# A Helical Minibinder Against a Viridibacillus Repeat Protein

The binder covered a largely helical surface of the tetratrico peptide repeat group 5 domain-containing protein from Viridibacillus, where aliphatic and aromatic side chains lay among charged and polar ones. Of the 74-residue minibinder's helices, the second ran across this surface, while the first met the target near its N-terminal end.

Target sequence: MQRLEKVLKLRANNLLKDSNQLMMNIQHDFPEDAFVNYQTAWSFDVLGLENEAIPYYEKAIKLGLDNQDEPNAYLGLGSTFRTIGEYQKSEKVFQEGITKYPEFKALQVFYAMTLFNLKKHEDSIGQLLDVITTSTKDASIKDYERAIHFYKDKLHLVW

Starting binder: SVEAMRALNDAFNADIAQRLADFEAGLAKLDATGKVSDDEIDQIRLDYLLYLKREQQVFHIMFKPALKAMRQQQ

In silico complex, binder last:
Amino acid sequence: MQRLEKVLKLRANNLLKDSNQLMMNIQHDFPEDAFVNYQTAWSFDVLGLENEAIPYYEKAIKLGLDNQDEPNAYLGLGSTFRTIGEYQKSEKVFQEGITKYPEFKALQVFYAMTLFNLKKHEDSIGQLLDVITTSTKDASIKDYERAIHFYKDKLHLVW
Amino acid sequence: SVEAMRALNDAFNADIAQRLADFEAGLAKLDATGKVSDDEIDQIRLDYLLYLKREQQVFHIMFKPALKAMRQQQ
């Protein structure tokens, strides 16, 4: 607990290398703790050390994070793969996260960005239209919800 | 631009550090009243630190490619 507080204070003061070093020491002592692995992954990721972060993200997800952290772990891992150009791996991670946390709409938004990188432009737009119709309070958009839902996977068609 | 991202990143980091400093000052005043137990003080501190952590995670995810480009310009 005290070492975790030190890690968080170092992060808040932007001492990210020191924070990563301490987090690795904690991870060495608690290698099977999902939260510890997740925080270790993030500490590498924020330093731009994506390849080092990935196995810790994957281990954290495999071990099982609670509902407050696990959607963000999927988001972090999927975005990390996207950032380093591993778009197919990013796609798979986002699909798994969306299946498990369909109410966490940020996953669907970042998934659409990965679909764009894969040249799956129709699928990308379809995801964003789905997010818009399921998340909006705008009455004018809601009035056309059925049409938007009908067309979201038919954008390639000429009628 | 990279310069705009650098300015935004610097401002964000300064804001987080200032919020921690302000929080620690307020927590010290609360502790000095003697009205809150040491365990309650520790829990309040941890909760706030985890709140700041979440803010930092959101910022990093939001600007991840731009932050990478900024770092590569050094």

Nothing was measured in a laboratory: the structures were predicted, and each effect was judged by how a model rated the interface. Each design was made from, and compared with, the best so far, called the baseline.

## The second helix and its flanks

The first design combined R45D and L50Q on helix 2. Binder Arg45 had sat near the like charge of target Lys9, and Leu50 had rested against target Leu8. It scored far below the baseline. No reliable pose emerged, so lost nonpolar packing was only a possible cause.

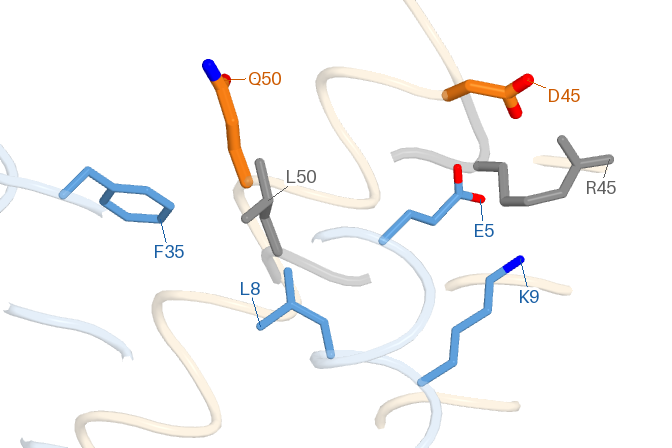
R45D and L50Q, with old side chains gray, new ones orange, and target Glu5, Leu8, Lys9 and Phe35 blue. Dashes in these pictures mark polar contacts in a single prediction; the description keeps to bonds found in a majority of the models.

A69K replaced a helix 2 alanine that had no lasting contact with the target. The score hardly moved. The lysine found no partner either.

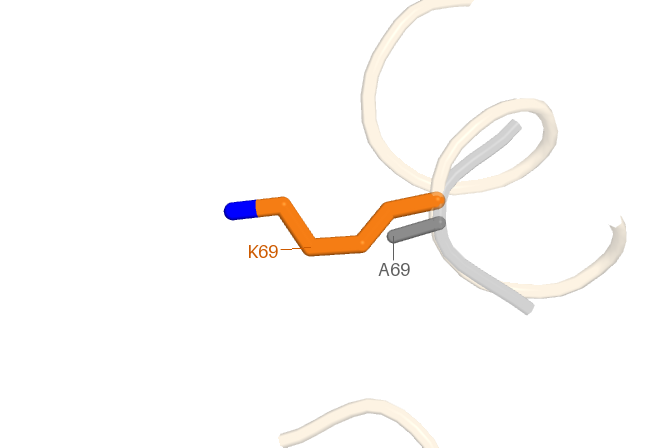
A69K, with no target residue near enough to draw.

E24W, D42E and K64V came together. Glu24, on helix 1, had paired with target Lys9, and Asp42 had grazed target Glu5. Lys64 had formed a salt bridge with target Asp45 while lying against Ser79, Thr80 and Thr83. The mutations were predicted to destabilize the complex greatly. The binder could not be placed with confidence, perhaps because neutral side chains could not sustain the salt bridges.

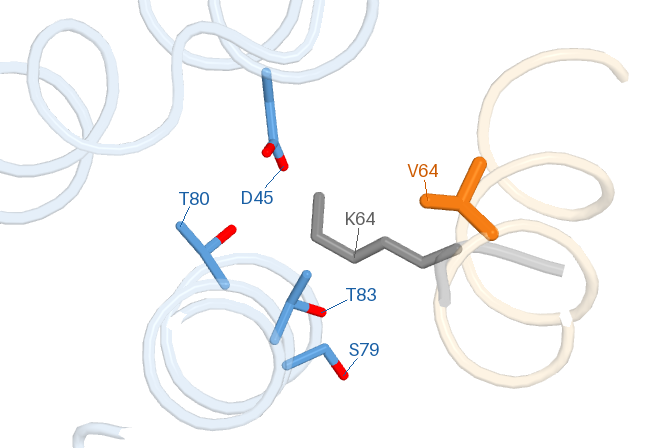
K64V laid onto the earlier pose, beside target Asp45, Ser79, Thr80 and Thr83.

## The site around target Leu8 and Gln39

A17H changed a helix 1 alanine that had brushed target Ala12 and Asn13, and K53Y a helix 2 lysine that had leaned on target Leu8 and Gln39. This design scored far above the baseline and replaced it. His17 hydrogen-bonded to target Asn13. Tyr53 kept the lysine's neighbors, reached target Arg11 and Trp42, and hydrogen-bonded to Gln39. Removing a positive charge near Arg11 may have helped, though neither mutation was tested alone.

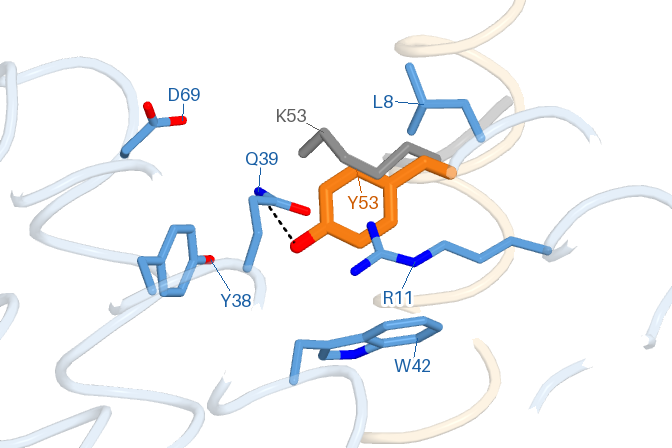
K53Y among target Leu8, Arg11, Tyr38, Gln39, Trp42 and Asp69.

L50R and Y53R put arginines in place of that tyrosine and the leucine that shared target Leu8 with it. A large destabilization was predicted. There was no dependable pose, but bulky cations plausibly suited neither nonpolar Leu8 nor positive Arg11.

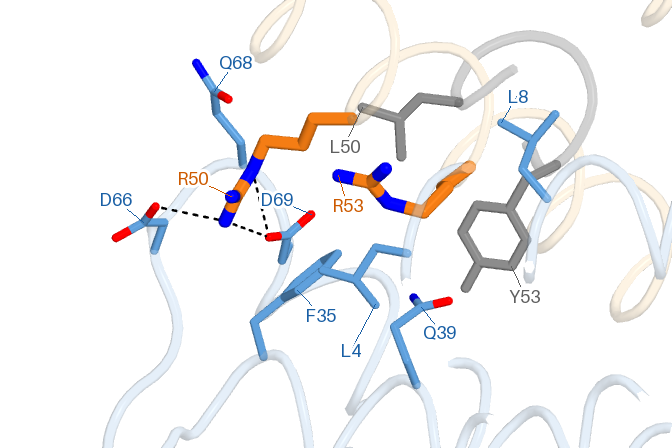
Y53R and L50R with target Leu4, Leu8, Phe35, Gln39, Asp66, Gln68 and Asp69.

Y53V altered the same tyrosine, and Q56R a glutamine that had touched target Trp42 and hydrogen-bonded to the Arg11 backbone. The pair scored far below the baseline. Val53 touched only target Leu8 and Arg11. Arg56 added hydrogen bonds to target Asn14 and the Ala12 backbone, which apparently did not make up for the pair's lost contacts with Gln39 and Trp42.

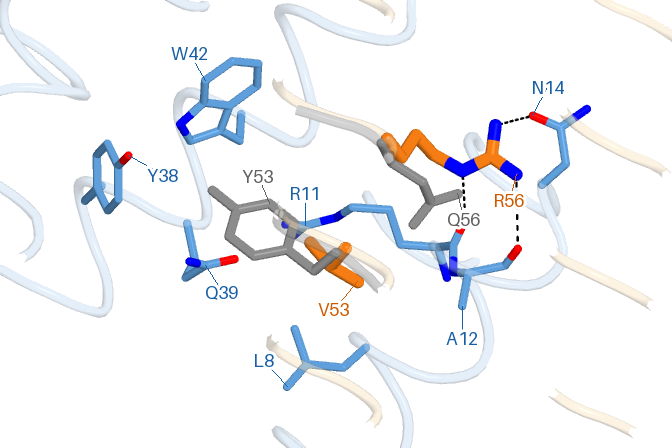
Y53V and Q56R with target Leu8, Arg11, Ala12, Asn14, Tyr38, Gln39 and Trp42.

Y53D alone exchanged the ring lying against target Leu8, Arg11, Gln39 and Trp42 for a short acid. It was predicted to stabilize the complex and was carried forward. Asp53 stayed against Leu8, formed a salt bridge with Arg11, and hydrogen-bonded to Gln39 and Trp42. Binder His60 took over from Gln56 against Trp42, and binder Asn13 eased off target Asn14. A carboxylate facing a cation and hydrogen-bond donors probably matched this site better than aromatic bulk.

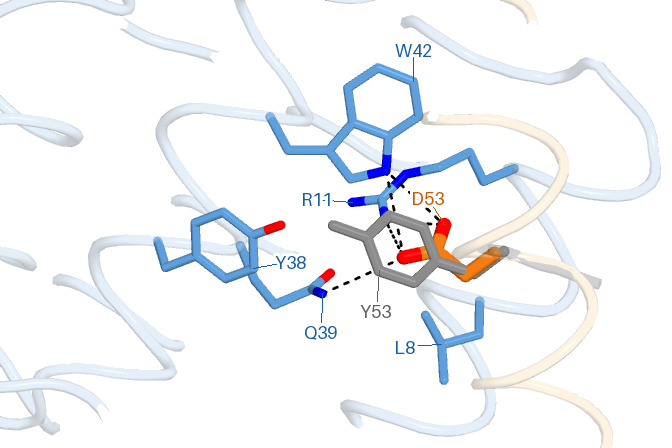
Y53D among target Leu8, Arg11, Tyr38, Gln39 and Trp42.

## The edge near target Glu50 and Thr83

K68R changed a lysine, late in helix 2, that had paired with target Glu50. The design scored level with the baseline and was not kept. Arg68 preserved the salt bridge and added seemingly unimportant packing against target Thr83.

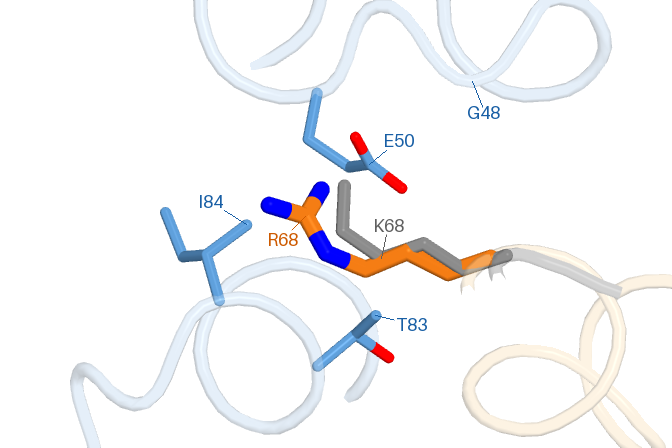
K68R near target Gly48, Glu50, Thr83 and Ile84.

K68R was next joined by P65S, at a proline that had only skimmed target Arg82 and Thr83. Predicted stability was essentially unchanged, and the baseline stood. Both new residues reproduced the old contacts.

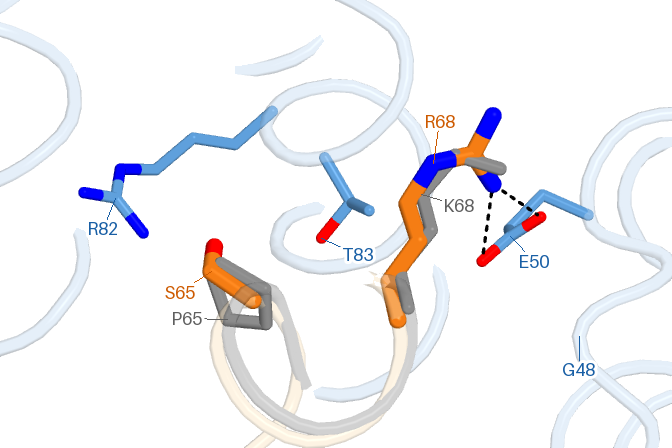
K68R and P65S near target Gly48, Glu50, Arg82 and Thr83.

## Target Arg11 and the surrounding helices

N9L and A69K altered positions without steady contacts, while D53N neutralized the partner of target Arg11, Gln39 and Trp42. The design scored below the baseline. Leu9 and Lys69 remained unengaged. Asn53 kept target Leu8 but offered Arg11 only a hydrogen bond, and binder Gln57 and His60 lost their bonds to target Tyr38 and Asp45. The missing charge was the likeliest cause, though it was not isolated.

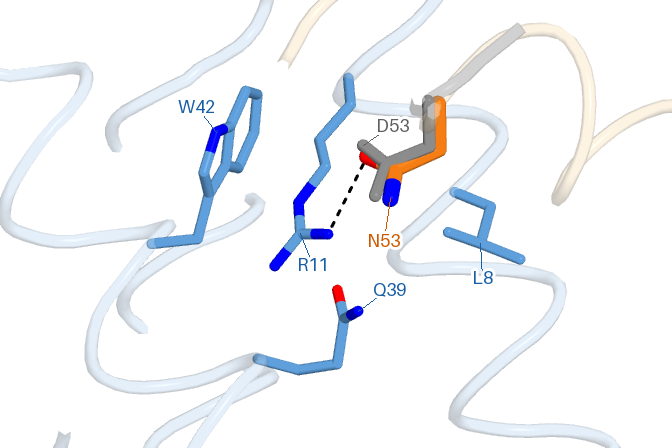
D53N with target Leu8, Arg11, Gln39 and Trp42.

N13Q, D53E and I61M lengthened an asparagine at the fringe of target Asn14, extended the acid facing Arg11, and replaced an isoleucine seated on target Leu75 and Phe110. Together they were predicted to destabilize the complex severely. Gln13 met Asn14, and Glu53 kept the salt bridge but lost the hydrogen bonds to Gln39 and Trp42. Met61 left its nonpolar partners for target Gly76. Poorer fit at either 53 or 61 could have been responsible.

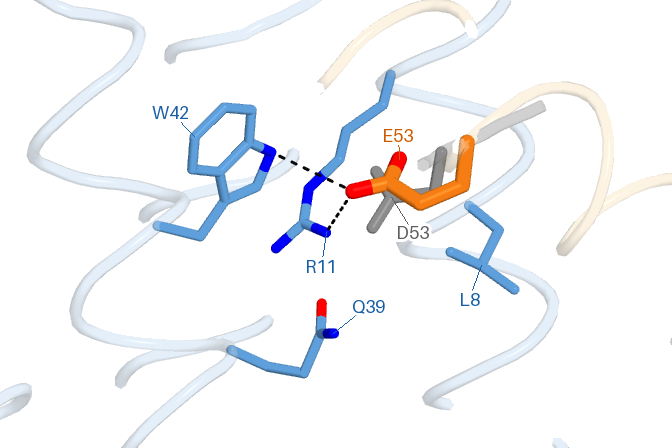
D53E with target Leu8, Arg11, Gln39 and Trp42.

A69K was tried alone on this baseline, where Ala69 still lacked a partner. It scored about the same. Lys69 stayed free, and binder Arg71 lost a hydrogen bond to the target Val46 backbone at no evident cost.

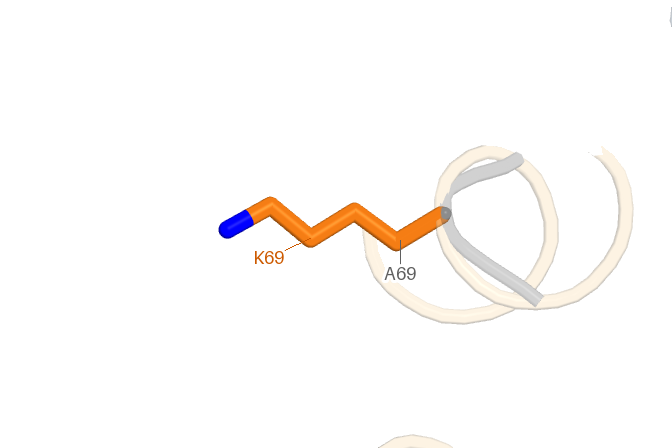
A69K, without any target residue in drawing range.

N13H, E24Y and L49F changed the light contact with target Asn14, the salt bridge to Lys9, and a leucine lying across target Glu5, Leu8 and Lys9. The score fell far below the baseline. His13 settled against Asn14 and Phe49 kept the leucine's neighbors, but Tyr24 scarcely reached Lys9. Hydrogen bonds to target Asn13, Gln39 and the Arg11 backbone also disappeared, suggesting that the rings had shifted the binder.

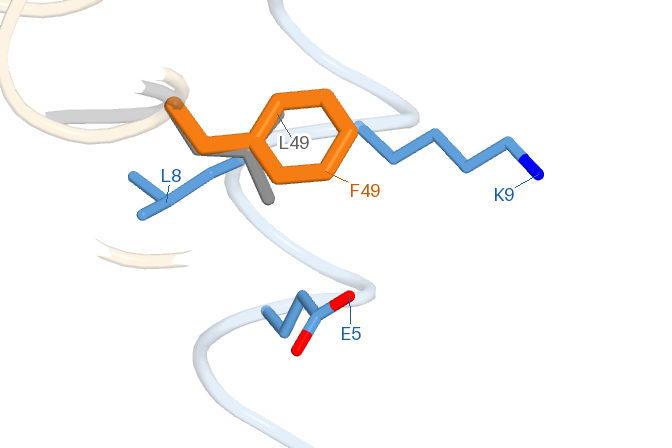
L49F against target Glu5, Leu8 and Lys9.

D53I, R54A and K64R replaced the acid paired with target Arg11, an arginine grazing target Asn72, and the lysine paired with target Asp45. The predicted destabilization was large. Ile53 touched only target Leu4 and Leu8, Ala54 had no steady partner, and Arg64 retained the salt bridge. Binder Glu24 and Leu49 lost their hold on target Lys9. Losing the polar network at 53 may have unsettled this neighboring patch.

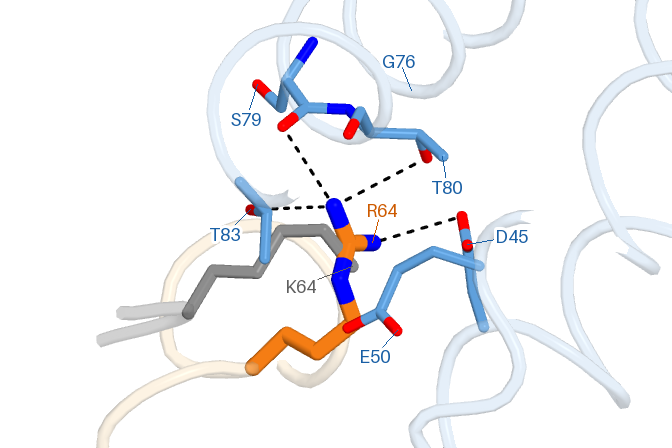
K64R with target Asp45, Glu50, Gly76, Ser79, Thr80 and Thr83.

L49F and D53R enlarged the leucine over target Glu5, Leu8 and Lys9 and reversed the charge facing Arg11. This design scored far below the baseline. It gave no trustworthy pose, leaving crowding and repulsion as conjectures.

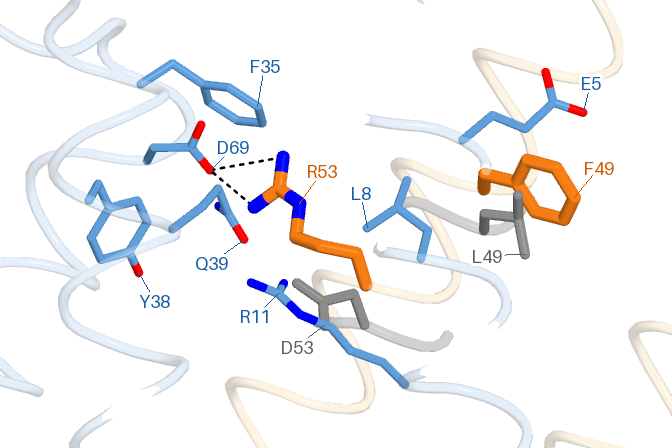
D53R and L49F with target Glu5, Leu8, Arg11, Phe35, Tyr38, Gln39 and Asp69.

## The margins at target Thr83 and Ala12

P65S alone removed the proline bordering target Arg82 and Thr83. It made no appreciable difference to the score and was not retained. Ser65 just brushed Thr83, as befitted a peripheral position.

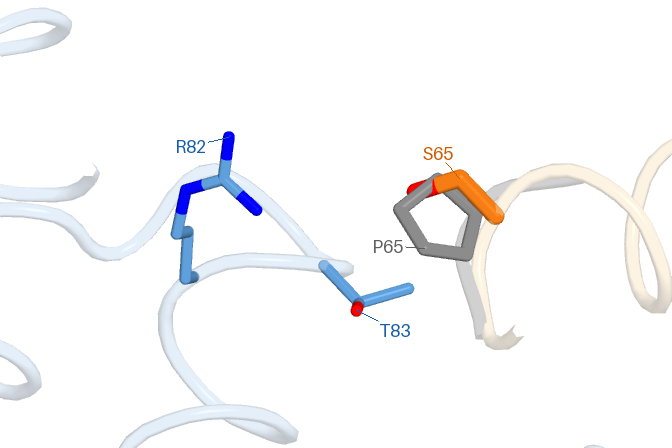
P65S beside target Arg82 and Thr83.

L20F enlarged a helix 1 leucine in faint contact with target Lys9, Ala12 and Asn13. It was predicted to destabilize the complex. Phe20 pressed against Lys9 and Ala12, but binder Glu24 lost its salt bridge, and Leu49 and Asp53 lost packing against target Glu5 and Arg11, respectively. The ring probably made room for itself at their expense.

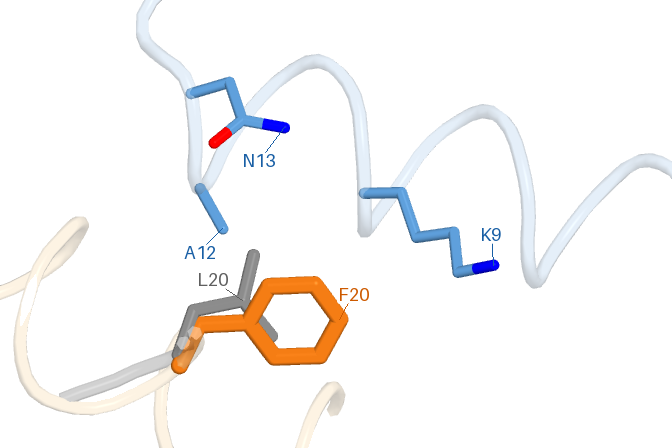
L20F beside target Lys9, Ala12 and Asn13.

H17A, P65S and K68R changed the histidine bonded to target Asn13, the proline near Arg82 and Thr83, and the lysine paired with Glu50. The design scored above the baseline and succeeded it. Ala17 gave up the hydrogen bond, Ser65 stayed peripheral, and Arg68 kept Glu50 while adding Thr83. Binder Asn13 again rested on target Asn14. Because P65S with K68R had been neutral, H17A appeared to make the difference, at least in their company. The contacts did not clearly show why.

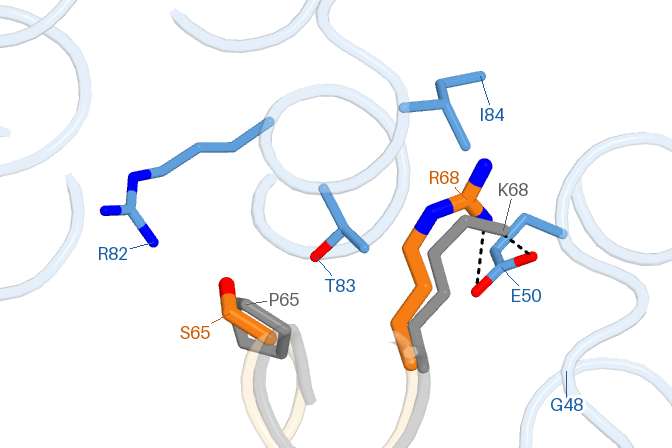
K68R and P65S with target Gly48, Glu50, Arg82, Thr83 and Ile84.

## The interface as a whole

That last design was the best overall. It carried K53D, P65S and K68R relative to the start, scored far above it, and had a confidently predicted interface.

Final binder: SVEAMRALNDAFNADIAQRLADFEAGLAKLDATGKVSDDEIDQIRLDYLLYLDREQQVFHIMFKSALRAMRQQQ

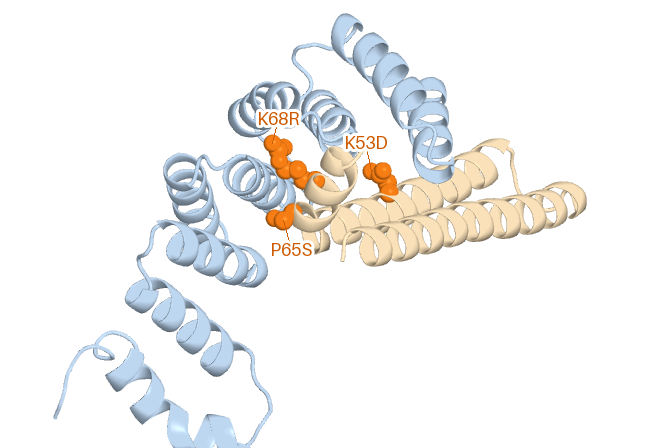
The final complex, with the target pale blue, the binder pale orange, and side chains differing from the start as orange spheres.

The predictions most clearly favored aspartate at binder position 53, where a short acid engaged target Arg11, Gln39 and Trp42 together. Tyrosine was a workable second choice. Designs introducing Asn, Glu, Val, Ile or Arg there all lost ground, though each carried other mutations.

Around that center, the favored designs kept nonpolar packing from Leu49 and Leu50 on target Leu8, and from Ile61 on target Leu75 and Phe110. Binder Gln56, Gln57 and His60 supplied hydrogen bonds. Complementary charges flanked them: Glu24 for target Lys9, Lys64 for target Asp45, and lysine or arginine at 68 for target Glu50. Most of these roles were inferred from contacts and combined mutations. Positions 65 and 69 tolerated the changes tried.

On helix 1, the predictions ultimately favored the modest bulk of Ala17 and Leu20. They argued against a ring at 20 and, less directly, against rings at 24 or 49, polar residues at 50, and positive charge at 53.